The target is a putative pre-16S rRNA nuclease from unclassified Candidatus Saccharibacteria, possibly just one domain of it.

Target sequence: MDAKQLLGLDVGLARTGVARASAVARQAEPLMTIETSKALGTLAELIEKQSIGIIVVGLPRNLQGEDTDQTRWVRKWVKEAKAAVEVPFYWQDEALTTVIARAGAVAHKKPRDVDALAAAIILQDFLDTPEAERVIC

Starting nanobody, numbered sequentially along the chain: QVQLVESGGGLVQAGGTLKLSCAASGSISIIYARAWYRQAPGKQRELVASITRKDVTKYADSVKGRFTISKDNAENTLYLRMNSLKPEDTAVYYCKAFIFSSSGFRFYWGQGTQVTVSS

Predicted complex (target, then binder):
């Protein structure tokens, strides 16, 4: 039985939150926050060292489900990331993620963990989404 | 174990009103946040409104001023009151919740309820 790991990403202009989950446990946990400029190298390392089989990326659309400048920037970043690493990428809507992260009851962590927490919420939402409704990048 | 069940959809004429309900059942410790989403034919599923445990609400611009999200904590029930309905509001409406239970924190989706607004 293949033990697959997943990464969840909250990609920002300066910082990228990273979360991890096993496909067996299906529970996402914050892993780290990294500089976005260094994210591709860090992803390549994590993929190899932790046997990552899937990358999930938050899609920051507005409340109407429309692309914004941030959305378009993230889509471009993912296109470059797909060229650099050979695992499948999936989109995950993050319209509810900020609401949950700001509620404070899921985590009481230091401010520097906020991006990793957002990534964990994104990844958990993906894990809880029926497979037929998941969106490949 | 946790289950979300929507009700209250149907056919209504433009300008009309509907009230959707979403009952949450099962082994629930805390309902952290709840939301209504909708999906029109040929479109992606979109957030309509959300509400937190502390009653902080958010609305999509397309429904602001016409729709009201609310909750009944005693019954673990979420509501969406939809006034001044337009044909553009035609969609399947889904309830989504972020819940802490014996399984930890999980997202749950309902199966959806159809809303059809005729001109």
């Amino acid at each position: 039985m293949d033990a697959k790991q997943l990464l969840g990403l909250d990609v920002g202009l300066a910082r990228t939150g990273v979360a991890r989950a096993s496909a067996v446990a299906r529970q996402a946990e914050p892993l780290m926050t990294i500089e976005t400029s260094k994210a591709l190298g860090t992803l390549a390392e994590l993929i190899e060292k932790q046997s990552i089989g899937i990358i999930v990326v938050g899609l920051p659309r507005n409340l109407q489900g429309e692309d914004t400048d941030q959305t378009r920037w993230v889509r471009k970043w993912v296109k470059e990331a797909k060229a650099a690493v050979e695992v499948p990428f999936y989109w995950q809507d993050e319209a509810l993620t900020t609401v949950i992260a700001r509620a404070g009851a899921v985590a009481h962590k230091k401010p520097r963990d906020v991006d990793a927490l957002a990534a964990a919420i994104i990844l958990q939402d993906f894990l809880d989404t029926p497979e037929a409704e998941r969106v490949i990048c | 174990q946790v289950q979300l069940v929507e009700s209250g959809g149907g056919l209504v004429q433009a300008g009309g009103t509907l009230k959707l309900s979403c009952a949450a059942s099962g082994s629930i410790s805390i309902i952290y946040a709840r939301a209504w989403y909708r999906q029109a034919p040929g479109k992606q599923r979109e957030l309509v409104a959300s509400i937190t445990r502390k009653d902080v609400t958010k609305y999509a611009d397309s429904v602001k001023g016409r729709f009201t999200i609310s909750k009944d904590n005693a019954e673990n029930t979420l509501y969406l009151r939809m006034n001044s309905l337009k044909p553009e509001d035609t969609a399947v409406y889904y309830c989504k919740a972020f819940i802490f239970s014996s399984s930890g924190f999980r997202f749950y989706w309902g199966q959806g309820t159809q809303v059809t607004v005729s001109s």

None of these binders has been made or tested; every structure and binding effect is a prediction.

Q: The starting nanobody is the first parent. What happens with methionine in place of its Ser103 and asparagine in place of its Arg106, both in CDR3?

A: The pair is disfavored by the calculation. Ser103 only grazes target Gln27, while Arg106 hydrogen-bonds to the backbone of target Arg26. The variant has no reliable pose. Asparagine may be too short for that bond, but this round cannot separate the changes.

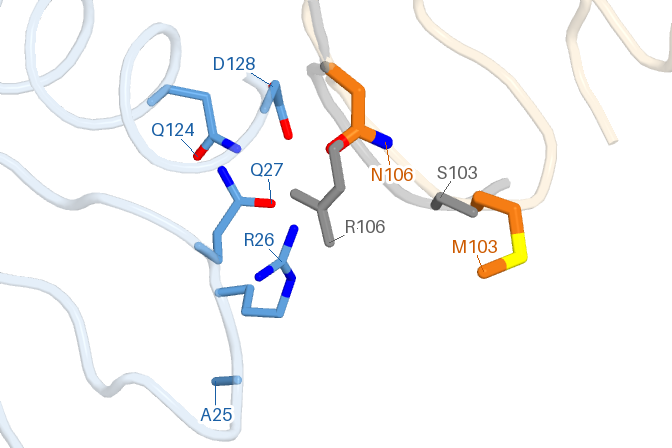
Met103 and Asn106 overlaid on the parent's pose near target Arg26, Gln27 and Asp128, with old side chains gray, new ones orange and target residues blue. Only one of the repeated predictions is pictured each time, with dashes for its possible hydrogen bonds; the text follows the consensus of the predictions, so the two can differ.

Q: What about methionine in place of Lys96, in the binder's CDR3?

A: Computed binding goes down. Lys96 lies against target Leu96 and forms a salt bridge with target Asp125; with methionine, the model finds no dependable placement. Methionine keeps a long, flexible chain but lacks the charge, so the salt bridge probably matters.

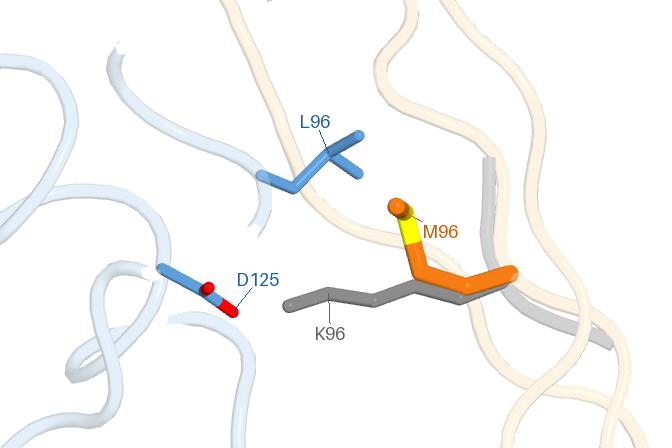
Met96 overlaid on the parent's pose, with target Leu96 and Asp125.

Q: Suppose the binder has tyrosine in place of Lys96, plus glutamate in place of Tyr59 in CDR2?

A: This variant is less likely to bind, by the model, and its pose is uncertain. Tyr59 only brushes target Leu63. Tyrosine, like methionine, cannot form the salt bridge to target Asp125, a plausible cause, though Glu59 may contribute.

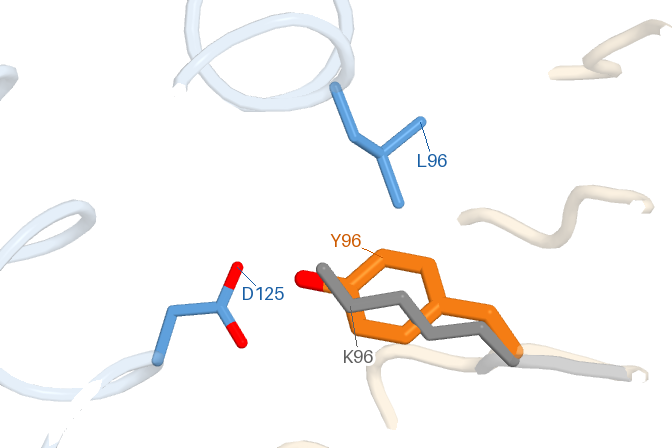
Tyr96 overlaid on the parent's pose, with target Leu96 and Asp125.

Q: How does aspartate in place of Val56, in the binder's CDR2, fare?

A: Computed binding goes up sharply, and this design becomes the parent. Neither residue touches the target consistently, so contacts do not explain the gain.

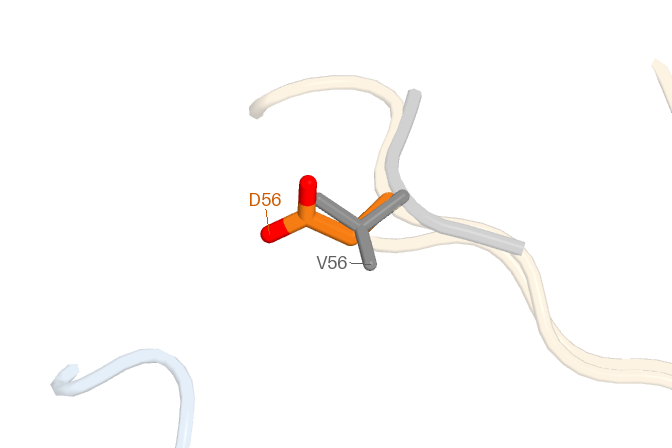
Asp56 in place of Val56, with no target residue close enough to draw.

Q: What does valine in place of Phe107, in the binder's CDR3, do?

A: The calculation disfavors it. The phenylalanine ring rests against target Ile100, Ile121, Gln124, Asp125 and Asp128. Valine keeps the aspartate contacts and a backbone hydrogen bond to Asp128 but loses the rest. Other contacts shift too, yet the simplest reading is that valine is too small to cover this helical surface.

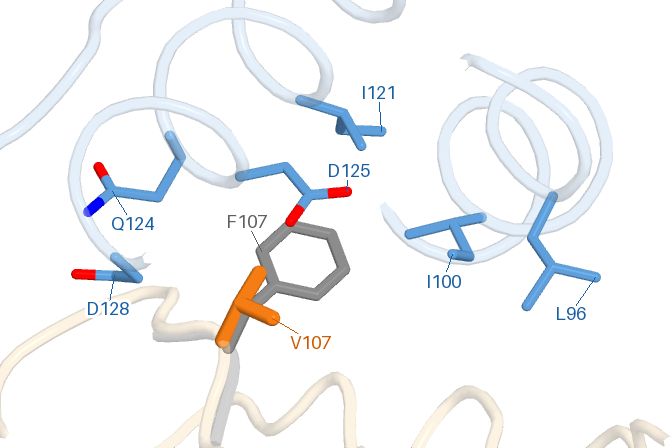
Val107 in place of Phe107, with target Ile100, Ile121, Gln124, Asp125 and Asp128.

Q: And isoleucine in place of Phe98, also in CDR3?

A: Computed binding drops steeply. Isoleucine keeps the contact with target Ile100 and adds target Leu96, but binder Phe107 loses target Ile121. The flat ring may support the loop in a way a branched chain cannot; hydrophobicity alone seems insufficient.

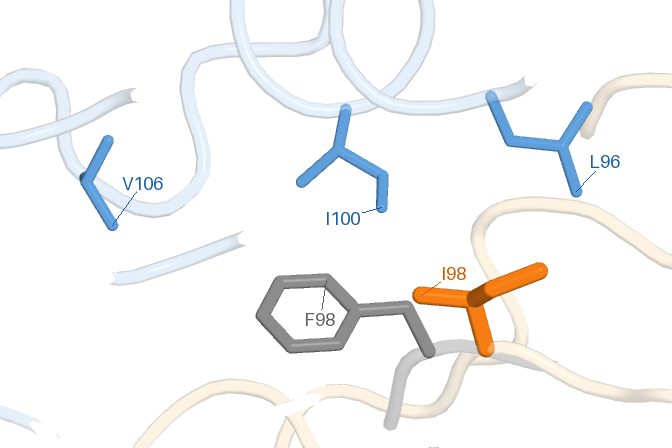
Ile98 in place of Phe98, with target Leu96, Ile100 and Val106.

Q: What follows from leucine in place of both Phe98 and Phe105 in the binder's CDR3?

A: The combination is strongly disfavored by the calculation. Leu98 meets target Val99 as well as Ile100. Where Phe105 skimmed target Gln27 and Gln124, Leu105 sits against target Ala103 and Ile121. The pose shifts, and binder Ala35, Gln44 and Phe107 lose contacts with target Leu96, Arg61 and Gln124, respectively. The new contacts apparently fail to compensate.

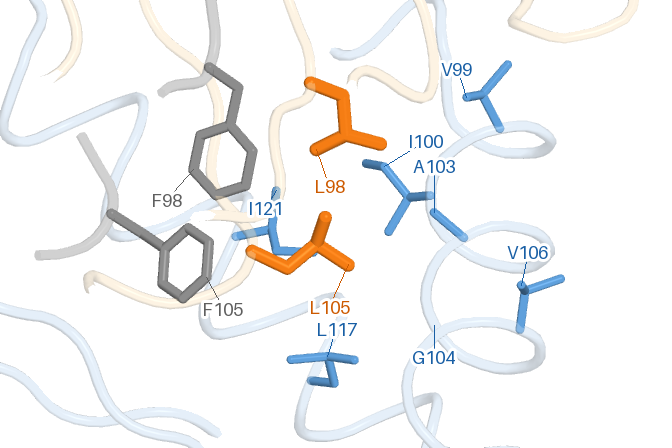
Leu98 and Leu105, with target Val99, Ile100, Ala103 and Ile121.

Q: Is the result different with leucine in place of the binder's Phe105 and tryptophan in place of its Phe107?

A: This design is also far less likely to bind, by the model. No trustworthy pose emerges. Tryptophan might be too bulky for the site Phe107 fills by target Ile100 and Ile121, but Leu105 could equally be responsible.

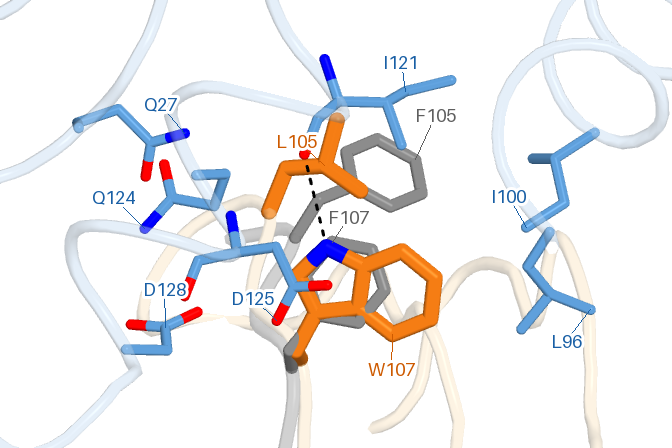
Leu105 and Trp107, with target Gln27, Ile100, Ile121 and Asp128.

Q: What does asparagine in place of the binder's Arg106 do alone?

A: Computed binding falls a long way. In this parent, Arg106 leans on target Asp128 and forms a salt bridge with it. Asparagine is shorter and neutral, and the variant cannot be placed with confidence. Arginine's reach and charge likely help anchor CDR3.

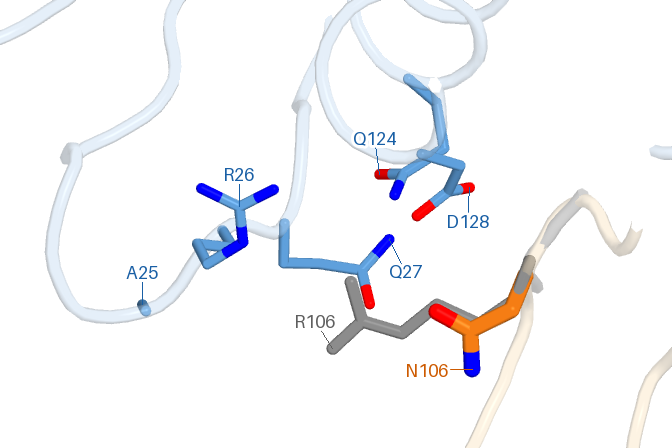
Asn106 overlaid on the parent's pose near target Arg26 and Asp128.

Q: How about tryptophan in place of Thr52, in the binder's CDR2?

A: It is disfavored by the calculation. Threonine lightly touches target Val99 and Ala103. Tryptophan presses on Val99, but binder Gln44 loses its hydrogen bond to target Arg61, and binder Leu47 leaves target Ala95. The bulky ring may nudge the framework away.

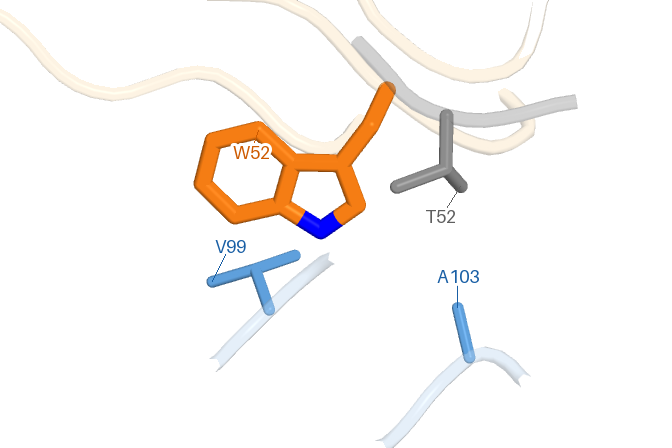
Trp52 in place of Thr52, with target Val99 and Ala103.

Q: What comes of serine in place of Arg53 in the binder's CDR2, with asparagine in place of Phe105 in CDR3?

A: The calculation favors the pair, which is carried into the new parent. Position 53 has no lasting target contact either way. Phe105 was only glancing off the target, whereas Asn105 makes a backbone hydrogen bond to target Gln27, and binder Arg106 gains a bond to the backbone of target Ala25. The loop may settle better against this polar edge, though neither change is tested alone.

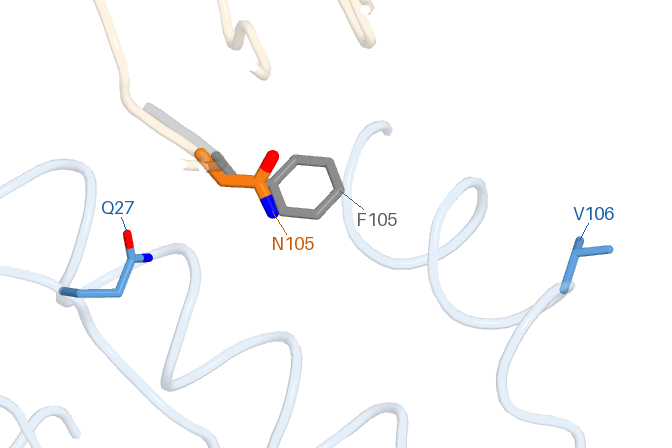
Asn105 in place of Phe105, with target Gln27 and Val106.

Q: What if the binder now has leucine in place of Phe98 and isoleucine in place of Asn105?

A: Computed binding goes down sharply. Position 98 still touches target Ile100, and position 105 keeps its backbone bond to target Gln27, although binder Arg45 loses a salt bridge with target Glu133. The local contacts explain little, but the result fits the earlier losses on replacing Phe98.

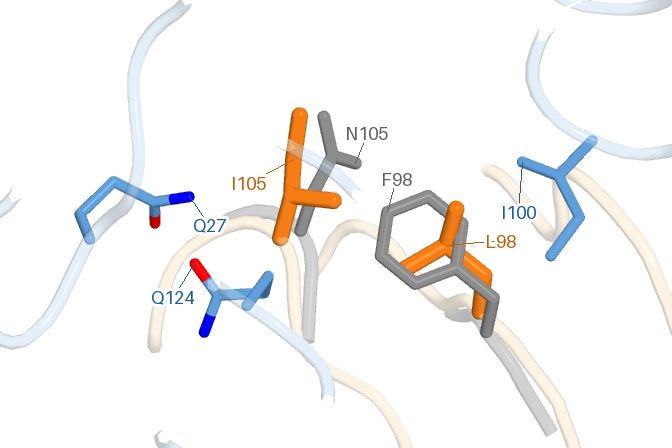
Leu98 and Ile105, with target Gln27, Ile100 and Gln124.

Q: Consider methionine in place of Arg34 in the binder's CDR1, and alanine in place of Ser50 in CDR2. What is the effect?

A: The design is more likely to bind, by the model, and takes over as parent. Position 34 stays off the target, and position 50 still only brushes target Leu96 and Val99. Binder Tyr32 gains target Val106 and binder Asp56 gains target Ala103, while Arg106 loses its bond to target Ala25. The benefit may be indirect and cannot be assigned to either change.

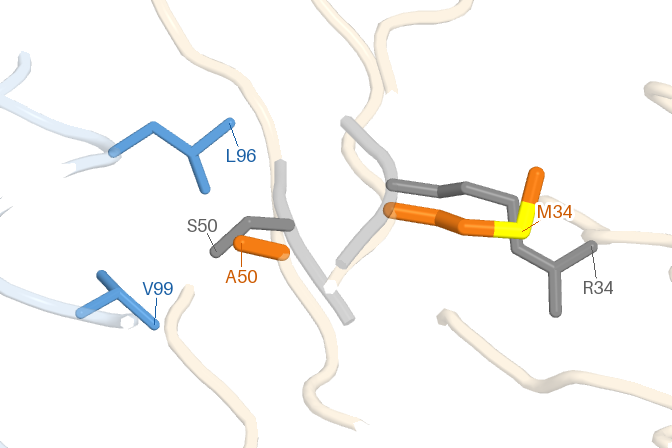
Met34 and Ala50, with target Leu96 and Val99.

Q: What about aspartate in place of Ser102, in the binder's CDR3?

A: Computed binding is about the same, so the parent stays. Neither side chain engages the target steadily, and small contact shifts elsewhere have no evident net effect.

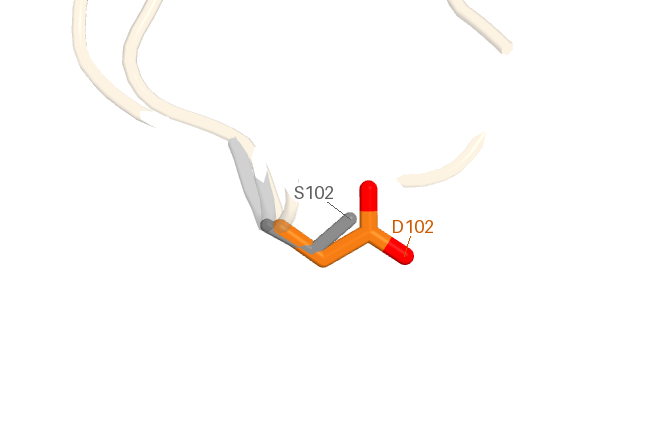
Asp102 in place of Ser102, with no target residue near enough to show.

Q: How does the binder fare with arginine in place of Ile30 in CDR1 and valine in place of Lys54 in CDR2?

A: The calculation has no real preference, and the parent is kept. Position 30 stays clear of the target. Valine gives up lysine's hydrogen bond to the backbone of target Gly104 and merely grazes target Ala103, which binder Asp56 no longer touches. That bond looks dispensable, unless Arg30 offsets its loss.

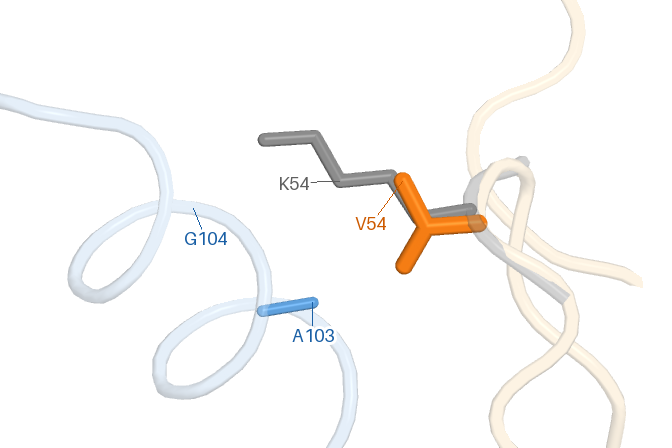
Val54 in place of Lys54, with target Ala103 and Gly104.

Q: What happens with alanine in place of Lys58, in the binder's CDR2?

A: Computed binding hardly moves, and the change is not kept. Lysine lies along target Leu63 and Val99, which alanine scarcely reaches. This packing seems to contribute little.

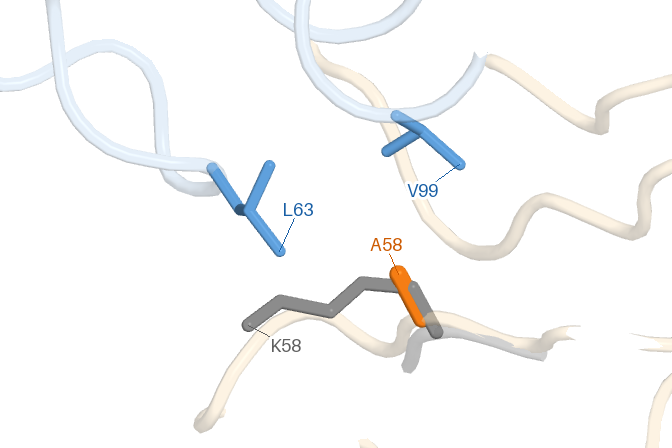
Ala58 in place of Lys58, with target Leu63 and Val99.

Q: And tyrosine in place of the binder's Phe98, with methionine in place of its Arg106?

A: The variant is much less likely to bind, by the model, and has no reliable pose. Phe98 rests on target Ile100 and Val106, where a hydroxyl may fit poorly. Arg106, despite sitting near the like charge of target Arg26, bonds to its backbone and pairs with target Asp128; methionine can replace neither interaction. Either change could account for the loss.

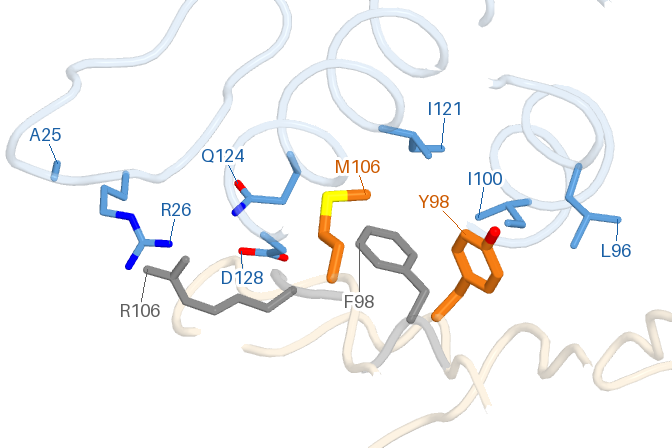
Tyr98 and Met106 overlaid on the parent's pose, with target Arg26, Ile100 and Asp128.

The best design overall carries Met34, Ala50, Ser53, Asp56 and Asn105. The calculation strongly favors it over the start and predicts its interface with confidence.

Final sequence: QVQLVESGGGLVQAGGTLKLSCAASGSISIIYAMAWYRQAPGKQRELVAAITSKDDTKYADSVKGRFTISKDNAENTLYLRMNSLKPEDTAVYYCKAFIFSSSGNRFYWGQGTQVTVSS

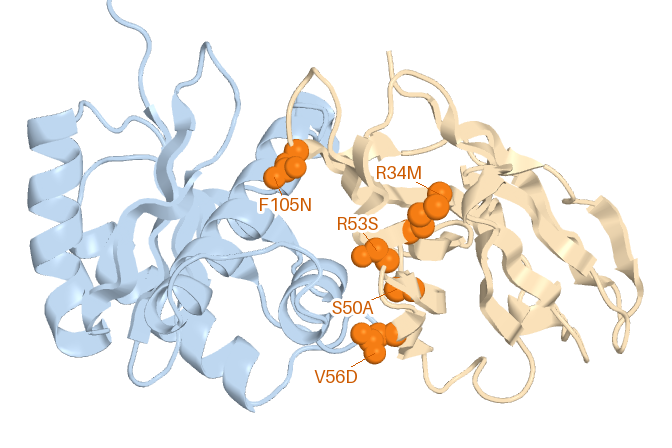
The final complex, with the target pale blue, the binder pale orange and side chains that differ from the start as orange spheres.

For this target, the predictions favor an interface carried by CDR3. Phenylalanines at binder positions 98 and 107 cover the hydrophobic patch around target Leu96, Ile100, Val106 and Ile121. Long, positive side chains, Lys96 and Arg106, pair with target Asp125 and Asp128. The predictions also favor aspartate at binder position 56 and, as pairs, Ser53 with Asn105 and Met34 with Ala50, while positions 30, 54, 58 and 102 appear tolerant. They argue against neutralizing Lys96 or Arg106, trading either key phenylalanine for an aliphatic side chain, or putting a bulky ring at position 52.